Side-chain swaps in a nanobody directed at a Treponema primitia protein

The target is a putative plasmid stabilization system protein from Treponema primitia: MRKIIWAKHGENAFDNILKYIIENSGSINASKVYDEIIGKIELLKSERVTTRKSQELLEIGINDVFEINVKPWKIYYKILNNNKLISIQYILDTRRNIEEVLLNLVIENKI

The starting nanobody, numbered sequentially along its chain, is: QVQLVESGGGLVQTGDSLRLSCAASGRTDSINAMGWFRQAPGKERELVAAILWYSSVIYYADFAKGRFTISRDNAKNMLYLRMSSLKPEDTAVYYCAAALYFSSIILGEYSGYWGQGTQVTVSS

All structures and effects described here are computed, by comparing predicted interfaces, and none is measured.

The first variant carries F102D, and its predicted engagement of the target is greatly reduced relative to the starting design. In CDR3, F102 rests against the target's helical residues S31 and Y34, and its backbone hydrogen-bonds to the target's D35. With aspartate there, the model cannot place the binder reliably. Removing an aromatic surface and bringing a negative charge near D35 are both plausible causes.

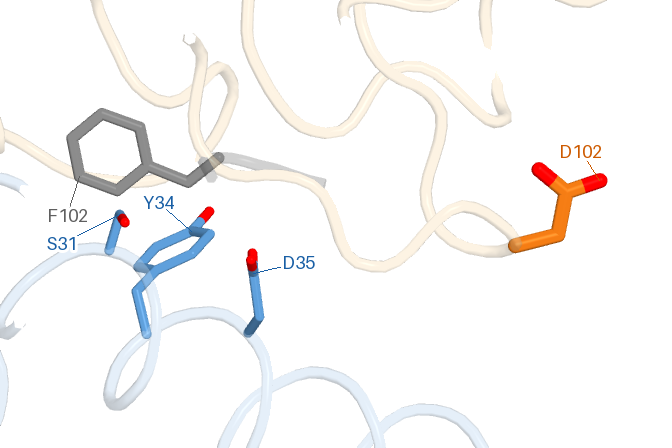
F102D overlaid on the earlier pose, with the old side chain gray, the new one orange and target residues S31, Y34 and D35 blue. Each close-up shows one of several predicted models, with close polar atoms joined by dashes; the text counts only contacts that most of the models share.

The S30G/F102W/I106M variant looks, in prediction, like a better binder than the starting design and becomes the incumbent. W102 keeps the phenylalanine's contacts and also reaches the target's A30, as might be expected of a larger ring. M106 retains only target I28, where isoleucine also met S27 and S31, and binder position 30 in CDR1 makes no stable contact in either form. Elsewhere, binder N32 settles against target Y34, while binder Y54 loses its hydrogen bond to target E42 and binder V57 leaves target D15. The tryptophan is an appealing explanation, but it is not tested alone.

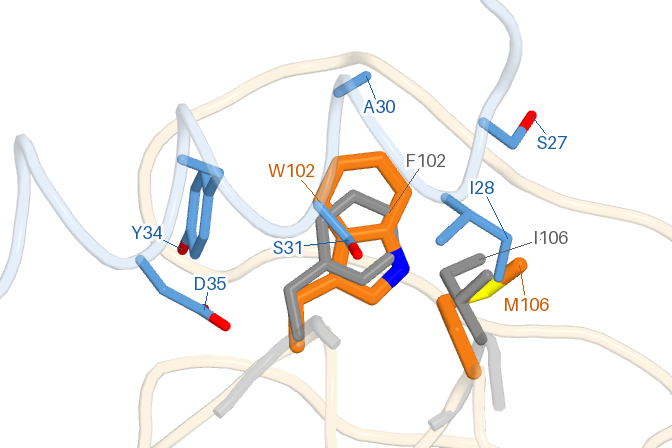
F102W and I106M with target residues S27, I28, A30, S31, Y34 and D35.

For S56H/W102Q/S103Y, the model indicates severely impaired binding, and no reliable pose emerges. In the incumbent, S56 in CDR2 and S103 in CDR3 hydrogen-bond through backbone and side chain to the target's D15 and D35, respectively. A small hydroxyl suits a close approach to a carboxylate, which bulky rings may prevent. Glutamine also removes the aromatic surface at 102, so the damage has several possible sources.

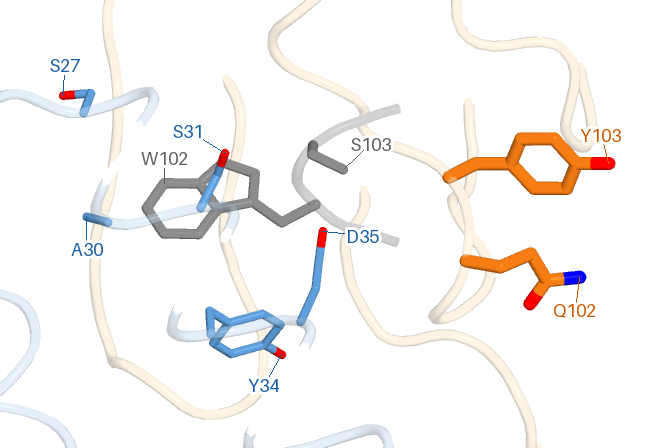
W102Q and S103Y overlaid on the earlier pose, with target residues S27, A30, S31, Y34 and D35.

I would call I58R/Y101R a predicted winner for binding, and both swaps pass into the incumbent. Position 58 in CDR2 has no lasting contact with the target before or after, while R101 in CDR3 lies against the target's D35 as tyrosine did. A positive charge beside an aspartate is reasonable chemistry, but no salt bridge appears, and the contacts leave the gain unexplained.

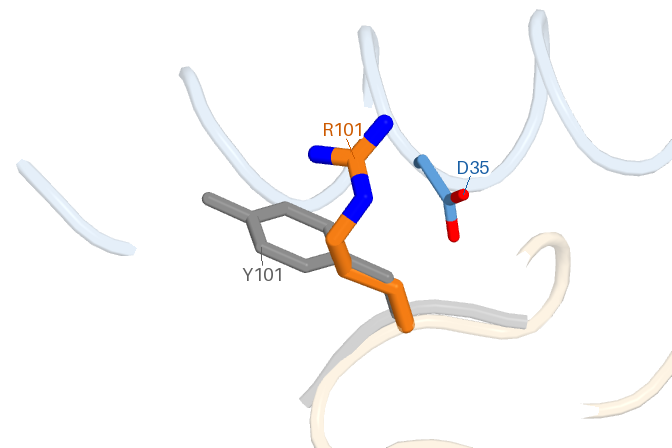
Y101R beside target residue D35.

When introduced into the incumbent, R101L has essentially no predicted effect on binding, and arginine stays. Leucine leans on the target's D35 just as arginine does. Since an uncharged side chain serves about as well, positive charge appears dispensable here.

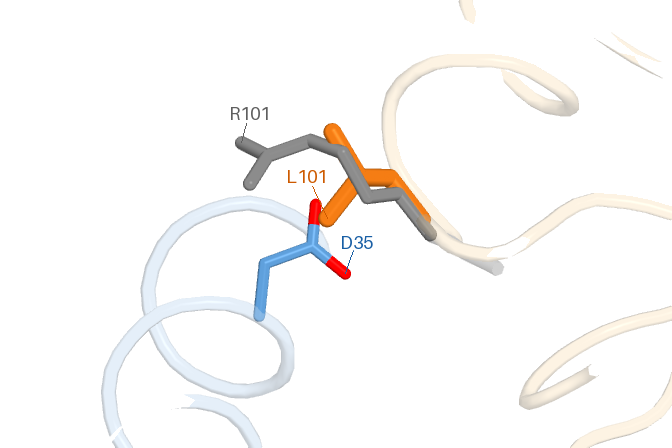
R101L beside target residue D35.

The pair L52W/W102Y is predicted to disfavor binding strongly. L52 in CDR2 and W102 in CDR3 both touch the target's Y34 in the incumbent, and the variant has no dependable pose. Tryptophan may be too large for the leucine's space, while tyrosine offers a smaller, more polar ring at 102. Either could disturb the fit around Y34.

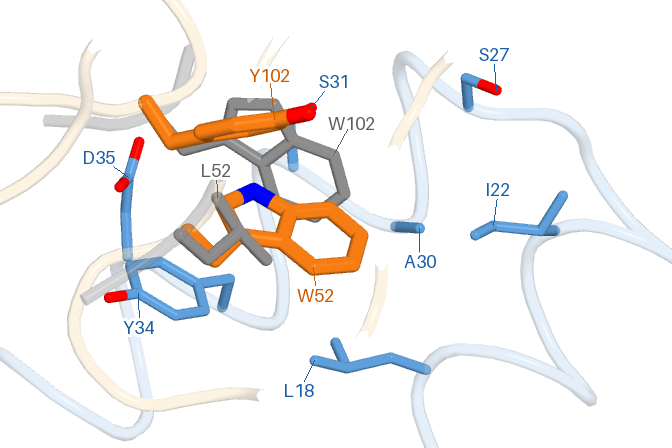
L52W and W102Y with target residues L18, I22, S27, A30, S31, Y34 and D35.

With N32G/R101E/M106I, predicted target engagement is reduced relative to the incumbent. Glycine at CDR1 position 32 preserves the backbone hydrogen bond to the target's Y34. M106, which in this incumbent touches target S27 and S31, gives way to an isoleucine touching I28 and S31. E101 still meets the target's D35 but places like charges together, making repulsion the likeliest explanation.

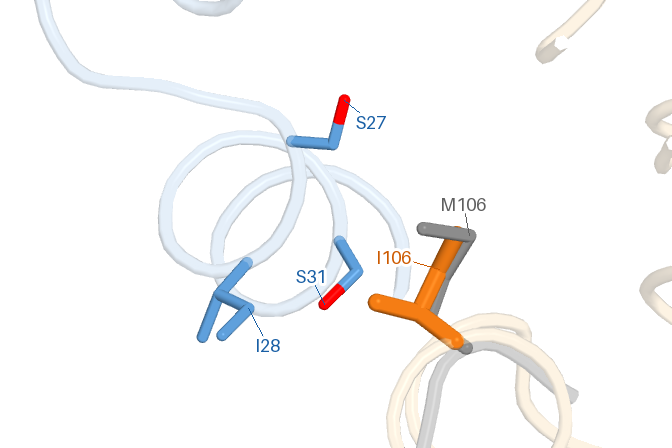
M106I with target residues S27, I28 and S31.

The D29N/N32E/L52R variant looks like a far worse binder in the model, which finds no convincing placement for it. D29 in CDR1 has no regular contact to lose, whereas N32 and L52 both engage the target's Y34. Arginine puts a long, charged side chain at a hydrophobic contact, and glutamate adds an acid near a helix bearing the target's D35 and E42. Both could be costly.

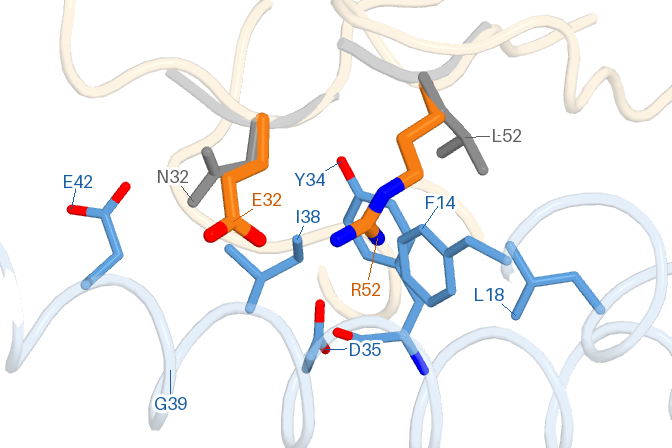
L52R and N32E overlaid on the earlier pose, with target residues including F14, L18, Y34, D35, I38 and E42.

Modelling G30S/R101E gives impaired binding. The restored serine makes no stable contact, E101 again sits close to the target's D35, and binder M106 loses touch with target S27. Glutamate at 101 has now accompanied a decline with different partner swaps, which strengthens the case for repulsion without isolating it.

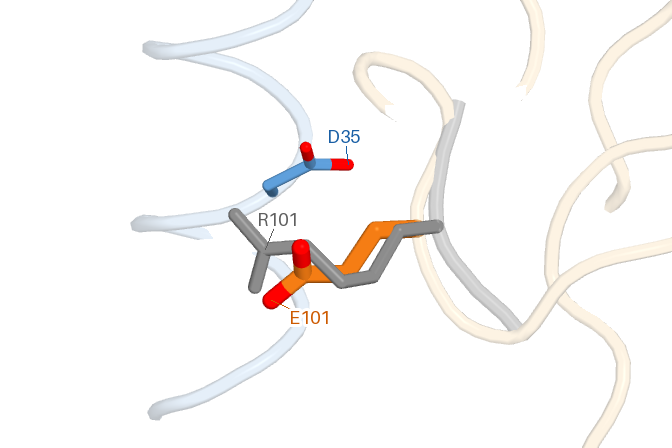
R101E beside target residue D35.

I would count S55N/V57A/S103E a heavy loser for predicted binding. In the incumbent, CDR2 residue S55 hydrogen-bonds to the target's D15, V57 lies against the target's K19, and S103 touches target S31 while bonding to D35. The variant cannot be positioned with confidence. Glutamate at 103 would confront a carboxylate with another, although the longer asparagine and shorter alanine may also spoil the fit.

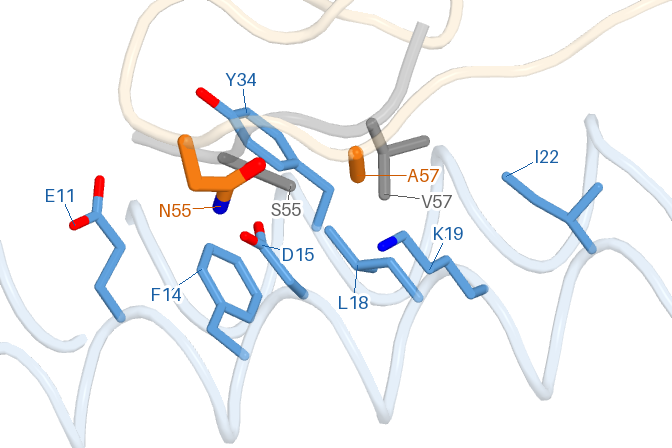
S55N and V57A with target residues including F14, D15, L18, K19, I22 and Y34.

Introducing Y54I/S56K/M106N is expected to impair binding severely. Y54 in CDR2 contacts the target's strand residue W6 and helical Y34 and I38. Isoleucine keeps these contacts and the backbone bond to Y34, and adds target F14. N106 gains hydrogen bonds to target S27 and S31. K56, however, keeps only the backbone bond to target D15, despite its complementary charge. Losing the serine hydroxyl or the aromatic ring may matter, but the contacts hardly account for so large a decline.

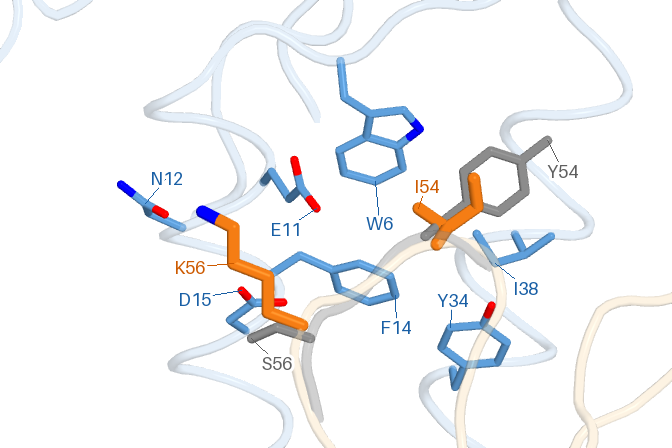
Y54I and S56K with target residues including W6, F14, D15, Y34 and I38.

Within the binding loops, L52Y/Y54L/S103N strongly disfavors binding in the prediction, leaving no trustworthy pose. The swaps enlarge one side chain that meets the target's Y34, shrink another, and replace the serine bonded to the target's D35. Tryptophan, arginine and tyrosine at 52 have each appeared in a variant without a settled pose, suggesting limited room, though other swaps always accompany them.

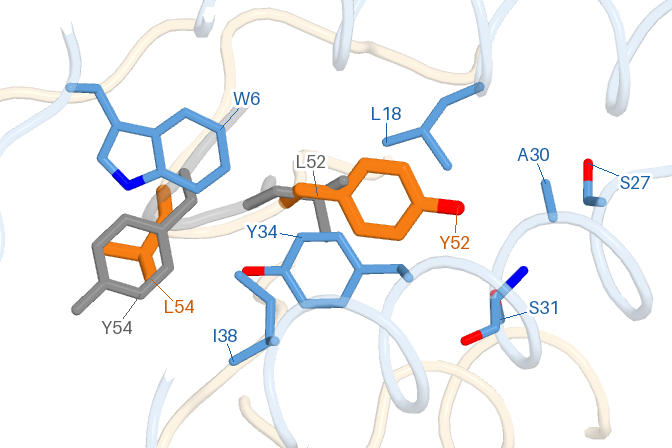
Y54L and L52Y with target residues W6, L18, S27, A30, S31, Y34 and I38.

The computed effect of R101Y/W102F/M106I is a large reduction in target engagement. These swaps restore the starting CDR3. Y101 still meets target D35, F102 gives up target A30, and I106 adds target I28 to S27 and S31. Such modest contact changes explain little of the drop, but the result supports the incumbent's CDR3 residues as a group.

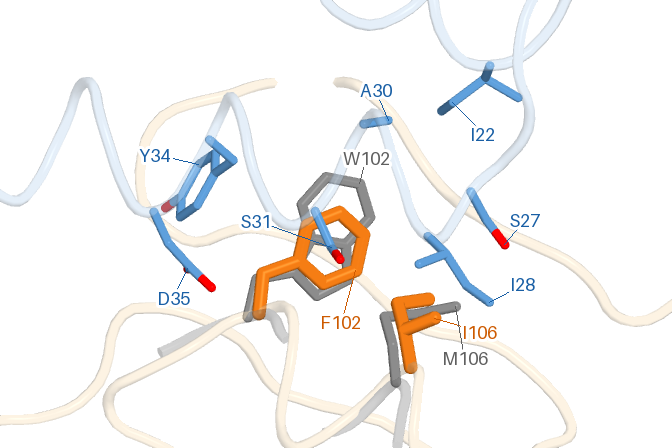
W102F and M106I with target residues I22, S27, I28, A30, S31, Y34 and D35.

The Y59S variant looks like a much poorer binder in prediction. Y59 in CDR2 rests against the target's S27, which serine only grazes, and binder M106 loses its contact with S27 as well. Because this swap stands alone, the cost belongs to position 59. The ring probably supplies both direct contact and support for the neighboring CDR3.

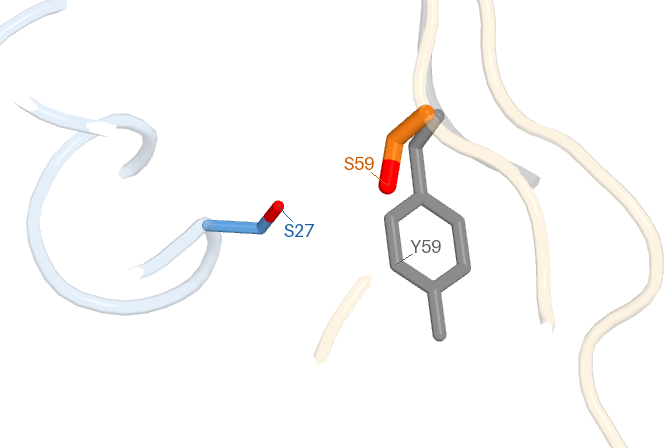
Y59S beside target residue S27.

For Y54L/S103G, the model returns sharply impaired binding. L54 merely brushes the target's W6, F14, D15, Y34 and I38, and the backbone bond to Y34 is gone. G103 keeps its backbone bond to target D35 but loses the side-chain bond and the contact with target S31. Binder V57 also leaves target K19. Both loops appear to loosen, so neither swap can take all the blame.

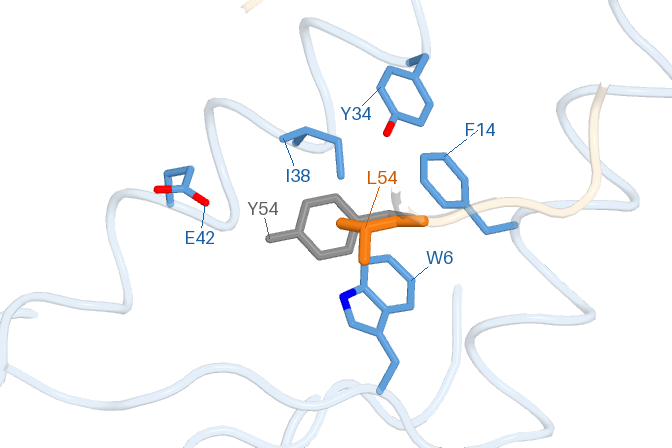
Y54L with target residues W6, F14, Y34, I38 and E42.

I would call W53K a winner for predicted binding, and it joins the incumbent. The CDR2 tryptophan makes only glancing contact with the target's Y34, whereas with lysine the backbone at 53 hydrogen-bonds to it. The gain comes despite a like charge nearby, the target's K45. Since the new bond comes from the backbone, shedding the bulky ring may simply let the loop sit better.

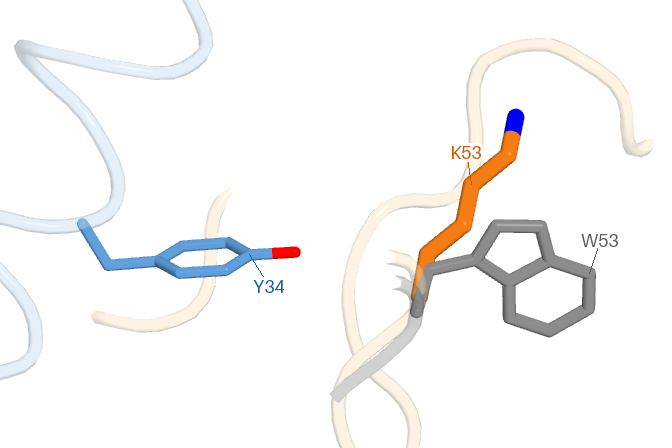
W53K beside target residue Y34.

Placed in the new incumbent, Y59N is predicted to impair binding. Asparagine forms a hydrogen bond to the target's S27 in place of the tyrosine's packing contact. Taken with Y59S, this suggests that a small polar side chain cannot replace the ring's broad surface, even when it finds a bonding partner.

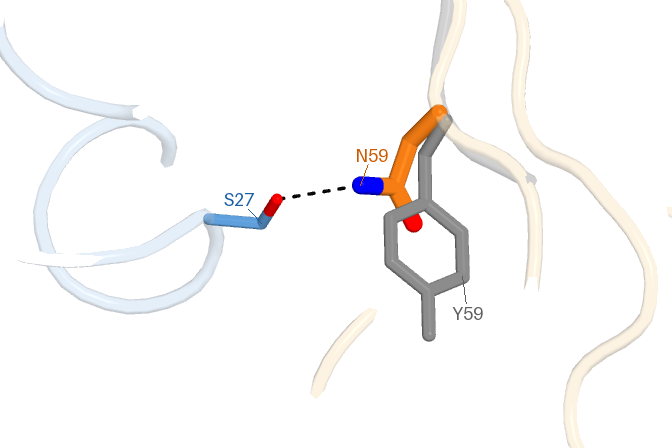
Y59N beside target residue S27.

The combination N32Q/Y110D/G112A has a roughly neutral influence on modelled binding and is not retained. Q32 keeps the backbone bond to the target's Y34, adds a side-chain bond to it and reaches the target's I38. CDR3 positions 110 and 112 make no persistent contact before or after. Either the added contacts are worth little or the other swaps offset them.

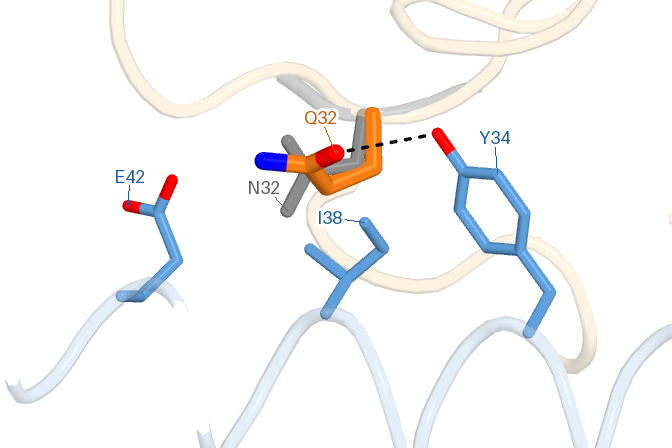
N32Q with target residues Y34, I38 and E42.

With S55I/R101P, predicted engagement falls far below that of the incumbent. I55 trades the hydrogen bond to target D15 for hydrophobic contacts with target F14, L18 and Y34, and binder V57 gains contact with D15. Binder Y54, however, loses both its packing and its backbone bond to Y34, and P101 scarcely reaches target D35. Isoleucine may displace its neighbor, and proline may distort CDR3.

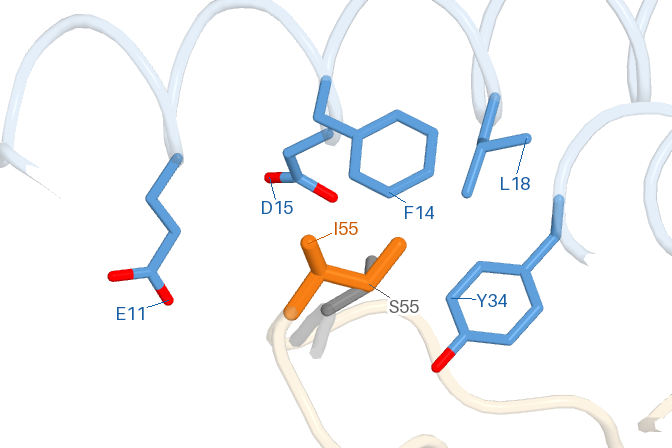
S55I with target residues E11, F14, D15, L18 and Y34.

The best design overall carries S30G/W53K/I58R/Y101R/F102W/I106M. It has a confidently modelled interface and is predicted to bind far better than the starting nanobody: QVQLVESGGGLVQTGDSLRLSCAASGRTDGINAMGWFRQAPGKERELVAAILKYSSVRYYADFAKGRFTISRDNAKNMLYLRMSSLKPEDTAVYYCAAALRWSSIMLGEYSGYWGQGTQVTVSS

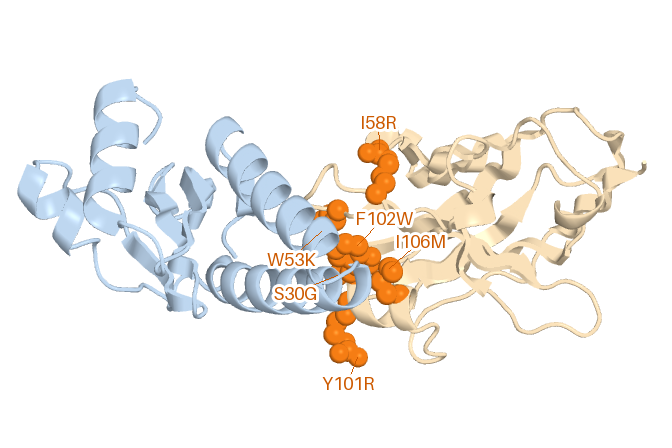
The final complex, with the target pale blue, the binder pale orange and side chains that differ from the start shown as orange spheres.

The predictions favor a binder that surrounds the target's Y34 and offers hydrogen bonds to its D15 and D35. Around Y34, the preferred set is leucine at binder position 52, tyrosine at 54, which also covers target W6 and I38, and tryptophan at 102, which extends to target A30 and S31. The backbones of binder residues 32, 53 and 54 bond to Y34, and lysine is favored over tryptophan at 53. Small hydroxyl side chains suit the aspartates, with binder S55 and S56 facing D15 and binder S103 facing D35. Tyrosine at 59 is favored against target S27, while binder V57, M106 and L107 complete the contact with target L18, K19, S27, I28 and S31. Position 101 accepts arginine or leucine.

The predictions argue against acidic side chains near the target's D35 and against small polar replacements for binder Y59. Less certainly, because those swaps come in groups, they also discourage bulk or charge at 52, loss of the rings at 54 and 102, proline at 101 and replacement of the serines at 55, 56 and 103.